Antibody Fv variants against a Fusobacterium MoaD/ThiS family protein

The target is a MoaD/ThiS family protein from Fusobacterium, or possibly one domain of it. Its binding site is a largely hydrophobic patch of β-strands bordered by loops, among them an acidic loop and the C-terminal tail.

Target sequence: MKINVKYLTKVQKVLGKKKEEFEIEQETDIKSFIENYLLKKHRELKDVFFSNGSYNEEILIFLNDNQETIEGSAKLGEGDNLTFMVAISGG

Starting antibody Fv: VH: QVQLVQSGAEVKKPGASVKVSCKASGYTFEDILINWVRQAPGQGLEWMGWIWADIELKNYAQKVQGRVTMTADTSTSTAYMDLRSLRSDDTAVYYCARYDFEGDIDGLDVWGQGTTVTVSS VL: DIVMTQTPLSLSVTPGQPASISCKSSQSVLLSYGLNTLYWYLQKPGQPPQLLIYKVSNRFSGVPDRFSGSGSGTDFTLKISRVEAEDVGIYYCMQNRRLTYTFGQGTKVEIK

The predicted pose of the binder on its target:
């Protein structure tokens, strides 16, 4: 299954890219995708996604135009668009 | 200076649709995040949603979900809000407002002049 | 949704006297690193809203220093040290946590 991933704001700046395609072996939830695909490929995102041993609440996640949470039950499938961003520019 | 210029006033009948435009001009950021906010006569401000123009990512307020479509044309720096199945309680002034995510504000810093939409039978 | 509640809803002030507007949120707008996503807007008669205060206490460009904001978490205050005729209008607090916006009901400020 092919997943289209987009990166905005701080996520884009840390990675140096705006978009990427991932191939996943089976339907997966967002948390599993982050842990098993995204952060394994892009270890530099670990400090963006984690703060003090837990997920950074400042990360916004959109699956096809629906805002989702990291702990949500939404499943990724063929051709889905997944966007990661930080709403606040920093400080 | 960034400015947001909106299309002119509209008069519509119940059940019709309206499409309001919001053109950004002046010094520009590459990415435009436009919010839509409306204000019924004598009432407060109500957020309707936003669009991130470059990637056409959208987020709609629950109250208007299913009736609203937000689009953008990055070649003209113009955002659009299309509201369908109009009702009399959609009579309002509709504002566009820019989110400043590149500066220190991280909020709505520039507003359009407003577009009056009147829905009357 | 985070509900923003303003008090008072209407305020009549003698010119040169102070004014104070309270804004309370139904949930904390405090982010994990100490930033509150709380904003104040002024809508003058016949005009669109304009930004006054961002992130609780920072005056936007061109805003006079008689305007000040304070608070944290769920309780916020806008103060005008000396109300002038040009300050007439409706004041709104707003929060935008997770880019989902809610406004207070507005506080109408008039000169008596």
């Amino acid at each position: 299954m092919k997943i289209n991933v987009k990166y905005l704001t701080k996520v884009q700046k840390v990675l140096g890219k705006k978009k990427e395609e991932f191939e996943i072996e089976q339907e997966t939830d967002i948390k599993s995708f982050i842990e098993n695909y995204l952060l394994k490929k892009h270890r530099e995102l670990k400090d963006v996604f984690f703060s003090n041993g837990s997920y950074n609440e400042e990360i916004l996640i959109f699956l096809n135009d629906n805002q989702e949470t990291i702990e949500g039950s939404a499943k990724l499938g063929e051709g889905d668009n997944l966007t990661f961003m930080v709403a606040i520019s920093g400080g | 200076q960034v400015q947001l210029v909106q299309s002119g006033a509209e008069v519509k009948k119940p059940g019709a649709s309206v499409k309001v435009s919001c053109k950004a001009s002046g010094y520009t950021f590459e990415d435009i995040l436009i919010n839509w906010v409306r204000q019924a006569p004598g009432q407060g401000l109500e957020w309707m949603g936003w669009i991130w123009a470059d990637i056409e990512l959208k987020n709609y307020a629950q109250k208007v979900q299913g009736r609203v479509t937000m689009t953008a044309d990055t070649s003209t720096s113009t955002a659009y809000m299309d509201l369908r199945s109009l009702r009399s309680d959609d009579t309002a002034v509709y504002y566009c407002a820019r989110y400043d995510f590149e500066g220190d504000i991280d909020g709505l810093d520039v507003w359009g002049q407003g577009t009056t939409v009147t829905v009357s039978s | 949704d985070i509900v923003m509640t303003q008090t008072p809803l209407s305020l009549s002030v003698t010119p040169g006297q102070p004014a104070s507007i309270s804004c309370k949120s139904s949930q904390s707008v405090l982010l994990s690193y100490g930033l509150n996503t709380l904003y104040w807007y002024l809508q003058k008669p016949g005009q669109p809203p304009q930004l006054l205060i961002y992130k609780v206490s920072n005056r936007f460009s061109g805003v006079p220093d008689r305007f000040s904001g304070s608070g944290s978490g769920t309780d916020f205050t806008l103060k005008i040290s000396r109300v002038e005729a040009e300050d007439v209008g409706i004041y709104y607090c707003m929060q935008n946590r997770r880019l989902t916006y809610t406004f207070g009901q507005g506080t109408k400020v008039e000169i008596k």

All structures and binding effects described here are predicted by computation, and none is measured. Residues are numbered sequentially along each chain, not by an antibody scheme.

In the starting design, which is the initial lead, heavy-chain Trp50, Trp52, Ile55 and Leu57 cover the strand patch at target Leu8, Phe62 and Met85. Light-chain Arg97 and Arg98 meet the acidic loop at target Glu57, and both chains contact the tail around target Ile88.

Were the binder to take on light-chain p.Arg98Gln, the predicted result would be a large loss of binding. Arg98, in CDR-L3, hydrogen-bonds to target Gln67 and the backbone of target Glu57 while lying against target Leu60. Glutamine can also donate hydrogen bonds, but it is shorter and uncharged, which may suit this acidic region poorly. The design has no reliable pose from which to read new contacts.

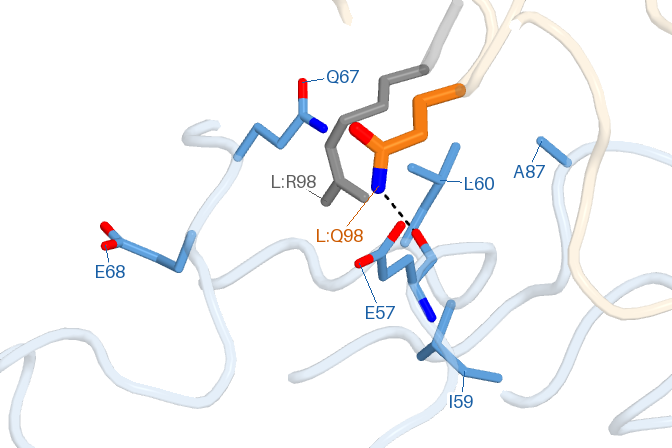
Light-chain p.Arg98Gln near target Glu57, Leu60 and Gln67, with the old side chain in gray, the new one in orange and target residues in blue. Here and below, any dashes link polar atoms that lie close in one sampled model; some don't hold up in repeat predictions, and the text doesn't count them.

Predicted binding strength for the light-chain p.Arg98Met variant seems lower than for the current lead. Methionine could mimic the aliphatic stem of arginine against target Leu60, but it cannot donate side-chain hydrogen bonds to target Glu57 or Gln67. This is an inference from chemistry, since the placement of the variant is uncertain.

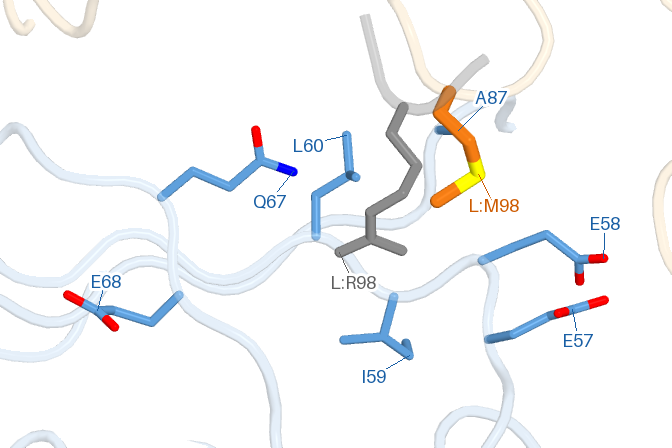
Light-chain p.Arg98Met beside target Glu57, Glu58, Leu60 and Gln67.

Consider heavy-chain p.Tyr99Glu together with light-chain p.Arg98Gln. Relative to the current lead, the computed affinity is sharply lowered. In the lead, heavy-chain Tyr99 of CDR-H3 hydrogen-bonds to the backbone of target Ala87, whereas the variant yields no trustworthy complex. Because the light-chain replacement is very damaging alone, the effect of the glutamate cannot be separated.

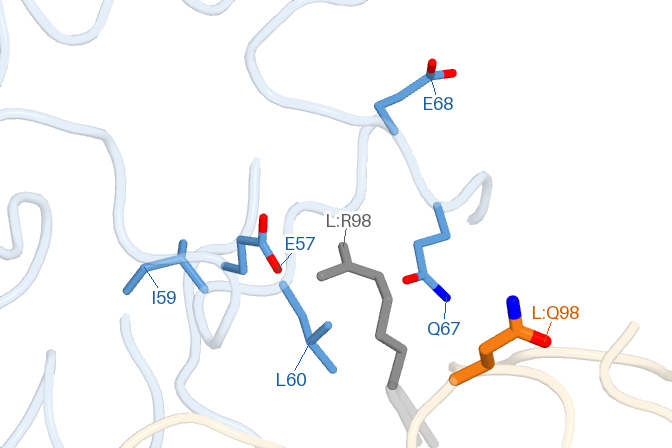
Light-chain p.Arg98Gln overlaid on the earlier design's pose, with target Glu57, Leu60 and Gln67.

Engineered into the current lead, heavy-chain p.Phe101His tightens modelled binding, and this design becomes the lead. Phe101 of CDR-H3 rests against target Thr9, while the smaller, more polar histidine makes no persistent contact. Elsewhere, light-chain Ser32 gains a backbone hydrogen bond to target Glu58 and light-chain Tyr33 meets target Ser89, although heavy-chain Asp106 loses its hydrogen bond to that serine's side chain. The benefit may therefore be indirect, through better seating of CDR-L1.

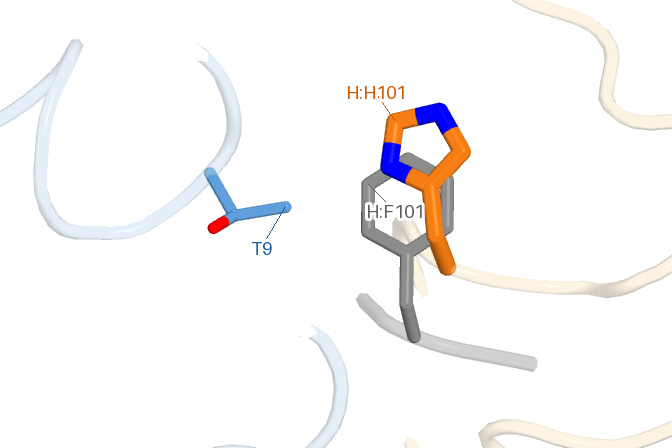
Heavy-chain p.Phe101His with target Thr9.

In this model, heavy-chain p.Tyr99Lys with light-chain p.Arg98Ile appears to leave the binder much worse at binding the target. Both original residues hydrogen-bond to the target backbone, the tyrosine at Ala87 and the arginine at Glu57. The isoleucine side chain cannot form such a bond, and lysine lacks the rigid ring of tyrosine. No dependable pose emerges, and either replacement could be responsible.

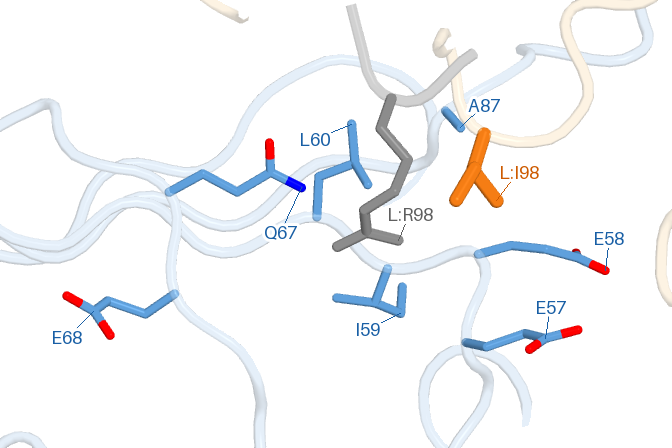
Light-chain p.Arg98Ile near target Glu57, Leu60 and Gln67.

Were the current lead to take on heavy-chain p.Trp50Leu, the expected result would be a severe loss of binding. Trp50, in CDR-H2, sets its indole against target Phe62. Leucine is also hydrophobic, but probably offers too little surface to replace this aromatic contact. Its own contacts cannot be assigned with confidence.

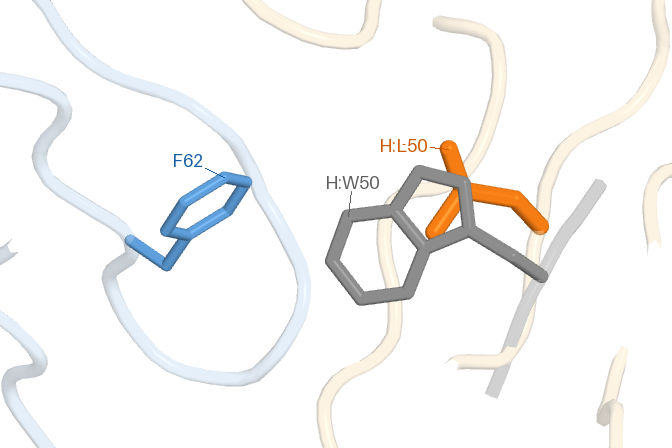
Heavy-chain p.Trp50Leu with target Phe62.

Computed binding strength for the light-chain p.Leu99Lys variant seems far lower than for the current lead. Leu99 of CDR-L3 sits against target Leu60 and Ala87, both nonpolar. The variant is not reliably placed, but burying a charged amine on this surface would be a plausible cost.

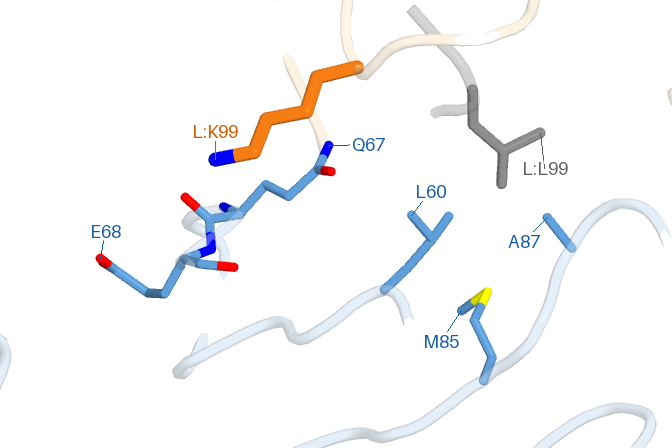
Light-chain p.Leu99Lys overlaid on the earlier design's pose, with target Leu60, Met85 and Ala87.

Consider heavy-chain p.Leu57Tyr combined with light-chain p.Ser32Arg. Relative to the current lead, the predicted affinity is greatly lowered. In CDR-H2, the tyrosine keeps the leucine's contacts with target Phe62 and Thr83, hydrogen-bonds to the latter and reaches target Asp65. In CDR-L1, the arginine exchanges the serine's backbone hydrogen bond to target Glu58 for packing against target Ser51 and Asn56. The pose shifts, however: light-chain Tyr33 loses its packing with target Glu58 and Ser89, and light-chain Arg98 trades a hydrogen bond to target Gln67 for one to Glu58. One or both larger side chains may gain local contacts at the expense of the overall fit.

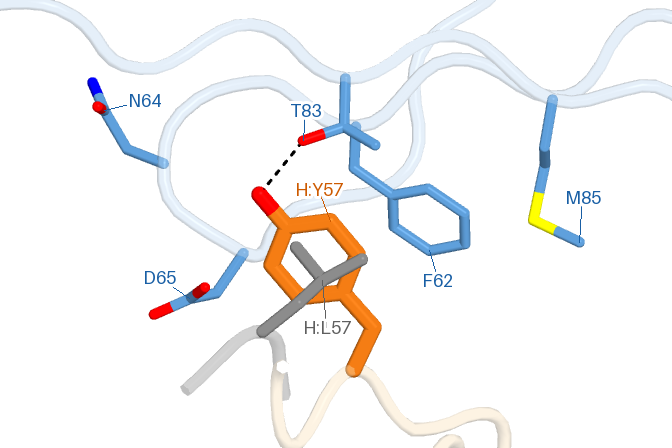
Heavy-chain p.Leu57Tyr among target Phe62, Asp65 and Thr83.

Introduced into the current lead, heavy-chain p.Trp52Tyr tightens predicted binding substantially and is carried forward. Trp52 of CDR-H2 contacts target Leu8 and Met85, and the tyrosine retains only Leu8. Heavy-chain His101 now rests on target Thr9 and forms a backbone hydrogen bond to target Lys13. Light-chain Leu31 reaches target Glu57, while light-chain Ser32, Tyr33 and Arg97 lose contacts with target Glu58. The smaller ring may let CDR-H3 settle closer, although these mixed changes do not fully explain so large a gain.

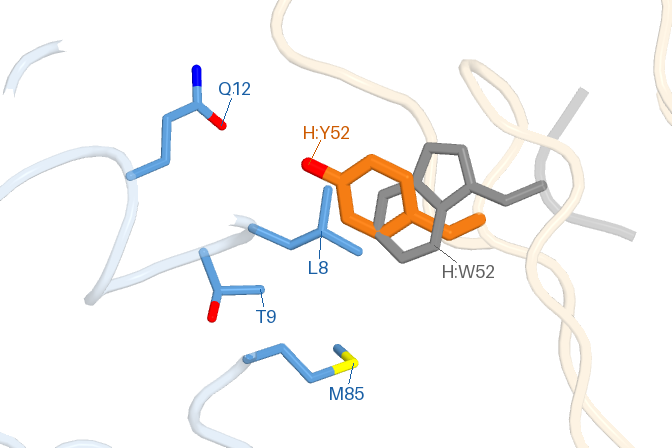
Heavy-chain p.Trp52Tyr beside target Leu8, Thr9 and Met85.

In this model, heavy-chain p.Trp50Val appears to leave the binder far worse at binding the target. The short valine loses the contact with target Phe62. New contacts from heavy-chain Tyr52 to target Met85 and from light-chain Arg97 to target Glu58 do not compensate. Together with the leucine design, this suggests that the position needs the reach and broad face of a large aromatic ring.

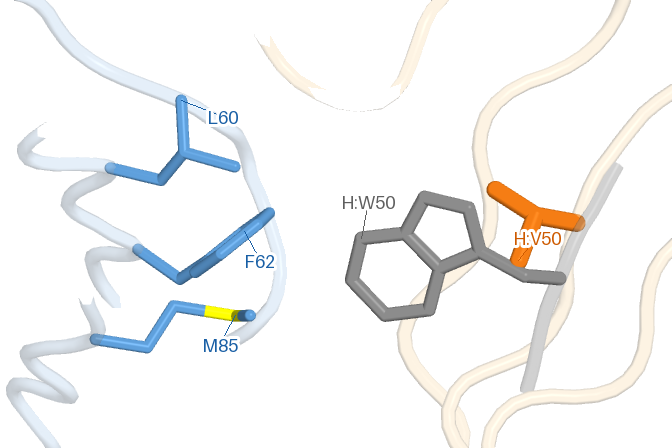
Heavy-chain p.Trp50Val with target Leu60, Phe62 and Met85.

Were the binder to take on heavy-chain p.Glu102Asp and light-chain p.Leu35Trp, the computed result would be a loss of binding. Glu102 of CDR-H3 only grazes target Lys13, whereas the aspartate packs against it with a salt bridge and a backbone hydrogen bond. In CDR-L1, the tryptophan firms up the leucine's marginal contact with target Ile88. Light-chain Arg97 also gains a salt bridge to target Glu58, but heavy-chain Asp54 loses its bridge to target Lys18 and light-chain Leu31 leaves target Glu57. These losses may outweigh the gains, and neither replacement can be singled out.

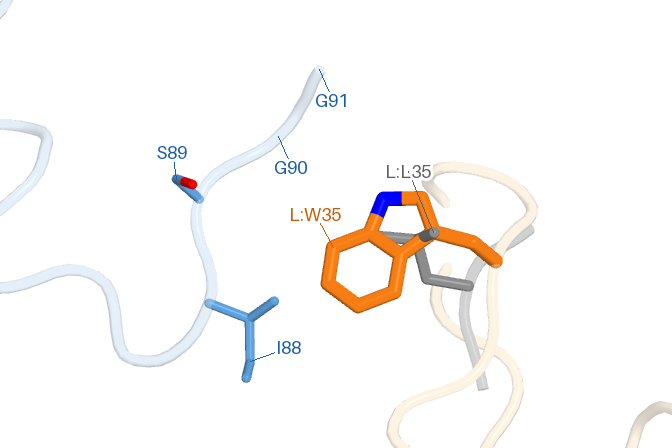
Light-chain p.Leu35Trp alongside target Ile88, Ser89, Gly90 and Gly91.

Modelled binding strength for the light-chain p.Arg98Pro variant seems much lower than for the current lead. In this lead, Arg98 hydrogen-bonds to the backbone of target Glu57 and Ile59, bonds through its own backbone to target Glu58, and covers target Leu60. Proline, which has no donor in either side chain or backbone, keeps only a glancing contact with Leu60. Light-chain Ser32 gains a hydrogen bond to target Glu58, but those from heavy-chain His101 to target Lys13 and from light-chain Tyr33 to target Ile88 disappear, suggesting a wider disturbance.

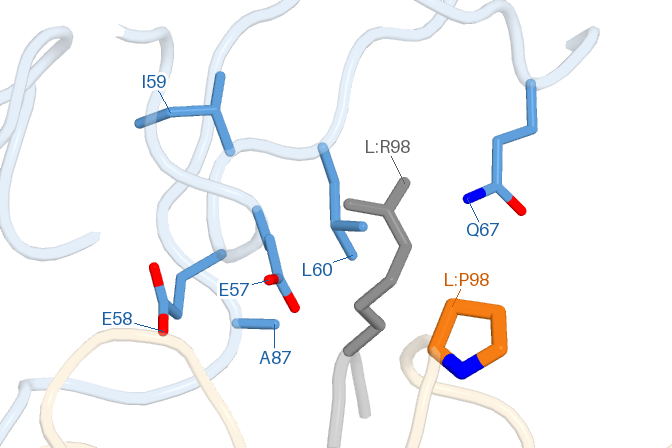
Light-chain p.Arg98Pro near target Glu57, Glu58, Ile59 and Leu60.

Consider light-chain p.Arg98Leu. Relative to the current lead, the expected affinity is steeply lowered. The complex is too uncertain to interpret, but leucine, like methionine, offers nonpolar surface for target Leu60 without arginine's hydrogen bonds to the target backbone. The designs at this position together suggest that length, positive charge and hydrogen-bond donors are needed in combination.

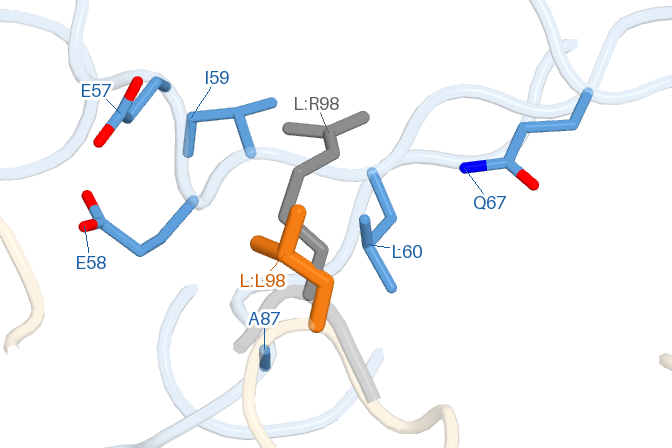
Light-chain p.Arg98Leu beside target Glu57, Ile59 and Leu60.

Engineered into the current lead, heavy-chain p.Asp31Ser and p.Asp54Asn greatly loosen predicted binding. Asp31 of CDR-H1 only brushes target Gln12 and Lys18, while Asp54 of CDR-H2 forms a salt bridge with that lysine. Neither neutral successor holds a contact, and packing is also lost between heavy-chain Ile55 and target Lys6 and between light-chain Leu99 and target Leu60. Removal of negative charge near target Lys18 is a likely cause, though the share of each replacement is unknown.

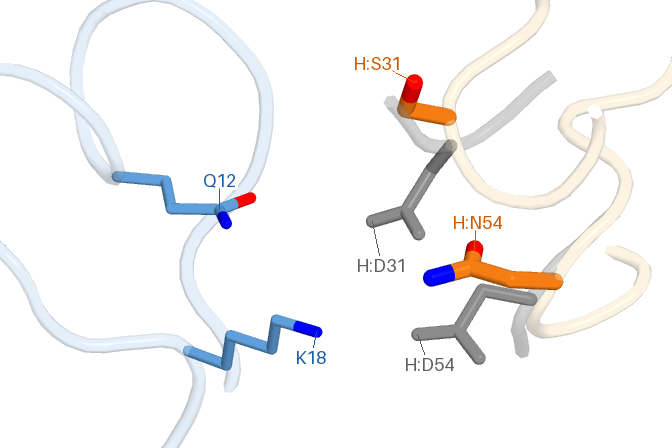
Heavy-chain p.Asp31Ser and p.Asp54Asn with target Gln12 and Lys18.

In this model, light-chain p.Arg97Thr appears to leave the binder much less able to bind the target. Arg97 of CDR-L3 forms a salt bridge with target Glu57, whereas the short, neutral threonine makes no lasting contact. Light-chain Leu31 also parts from that glutamate, and light-chain Arg98 loses its backbone hydrogen bond to target Glu58. The charge pair probably helps hold neighbouring residues against the acidic loop.

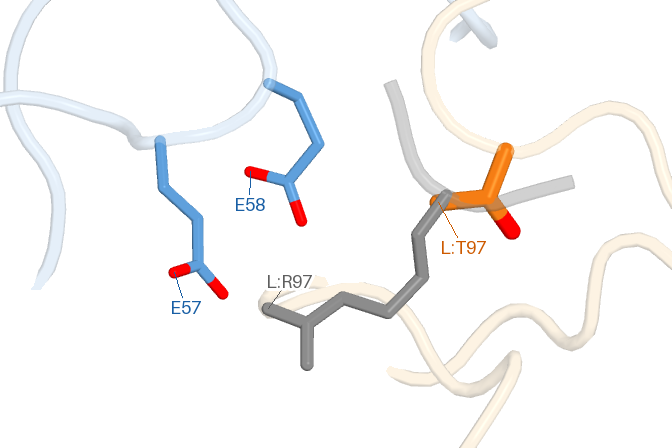
Light-chain p.Arg97Thr near target Glu57 and Glu58.

Were the current lead to take on heavy-chain p.Glu102Thr and light-chain p.Val56Ala, the predicted result would be an improvement in binding, and both are carried forward. The threonine gives up the glutamate's faint contact with target Lys13, and neither valine nor alanine in CDR-L2 steadily touches the target. Heavy-chain Ile55, heavy-chain His101 and light-chain Leu31 lose contacts with target Lys6, Lys13 and Glu57, respectively. The contacts do not explain the gain, which cannot be credited to either replacement alone.

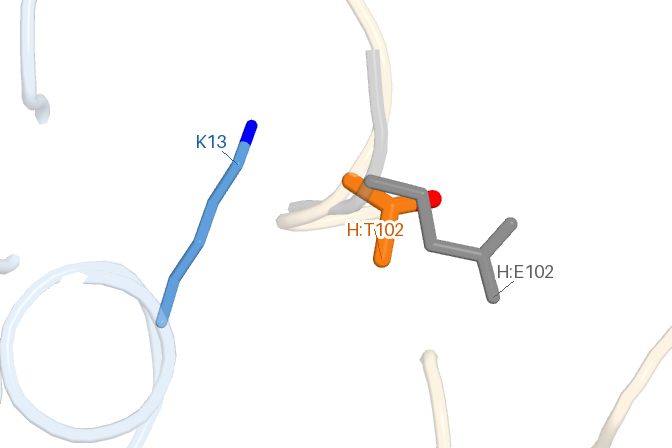
Heavy-chain p.Glu102Thr with target Lys13.

Predicted binding strength for the heavy-chain p.Ile55Leu variant seems lower than for the current lead. Ile55 of CDR-H2 lies against target Leu8, and leucine keeps that contact while adding target Lys6. The contacts thus offer no explanation, although β-branched isoleucine may better support the shape of the loop.

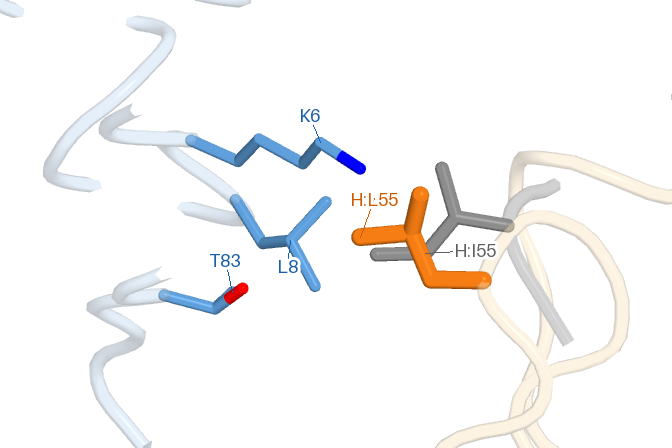
Heavy-chain p.Ile55Leu among target Lys6, Leu8 and Thr83.

The best design overall carries heavy-chain p.Trp52Tyr, p.Phe101His and p.Glu102Thr with light-chain p.Val56Ala. It is predicted to bind far better than the starting design, and its interface is modelled with confidence.

Final sequence: VH: QVQLVQSGAEVKKPGASVKVSCKASGYTFEDILINWVRQAPGQGLEWMGWIYADIELKNYAQKVQGRVTMTADTSTSTAYMDLRSLRSDDTAVYYCARYDHTGDIDGLDVWGQGTTVTVSS VL: DIVMTQTPLSLSVTPGQPASISCKSSQSVLLSYGLNTLYWYLQKPGQPPQLLIYKASNRFSGVPDRFSGSGSGTDFTLKISRVEAEDVGIYYCMQNRRLTYTFGQGTKVEIK

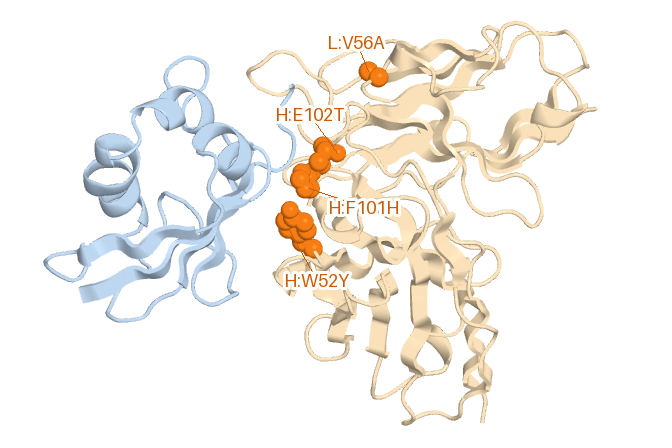
The whole final complex, with the target in pale blue, the binder in pale orange and side chains that differ from the start as orange spheres.

Against this target, the predictions favor arginines at light-chain positions 97 and 98, the first pairing with target Glu57 and Glu58 and the second hydrogen-bonding to the nearby target backbone and covering Leu60. Beside them, they favor nonpolar light-chain Leu99 against target Ala87. On the strand patch, the preference in size depends on position: large heavy-chain Trp50 against target Phe62, but the smaller aromatic Tyr52 and β-branched Ile55 of the same chain against target Leu8. Histidine is preferred to phenylalanine at heavy-chain position 101, near target Thr9. Heavy-chain Tyr99 at the target's tail, heavy-chain Leu57 on target Phe62 and acidic residues near target Lys18 also appear worth keeping, though that evidence comes only from paired replacements.

The predictions disfavor removing either CDR-L3 arginine, shrinking heavy-chain Trp50, putting lysine at light-chain position 99, and enlarging heavy-chain position 57 and light-chain position 32 together. Extra local contacts are a poor guide on their own, since several designs that add them are predicted to bind more weakly.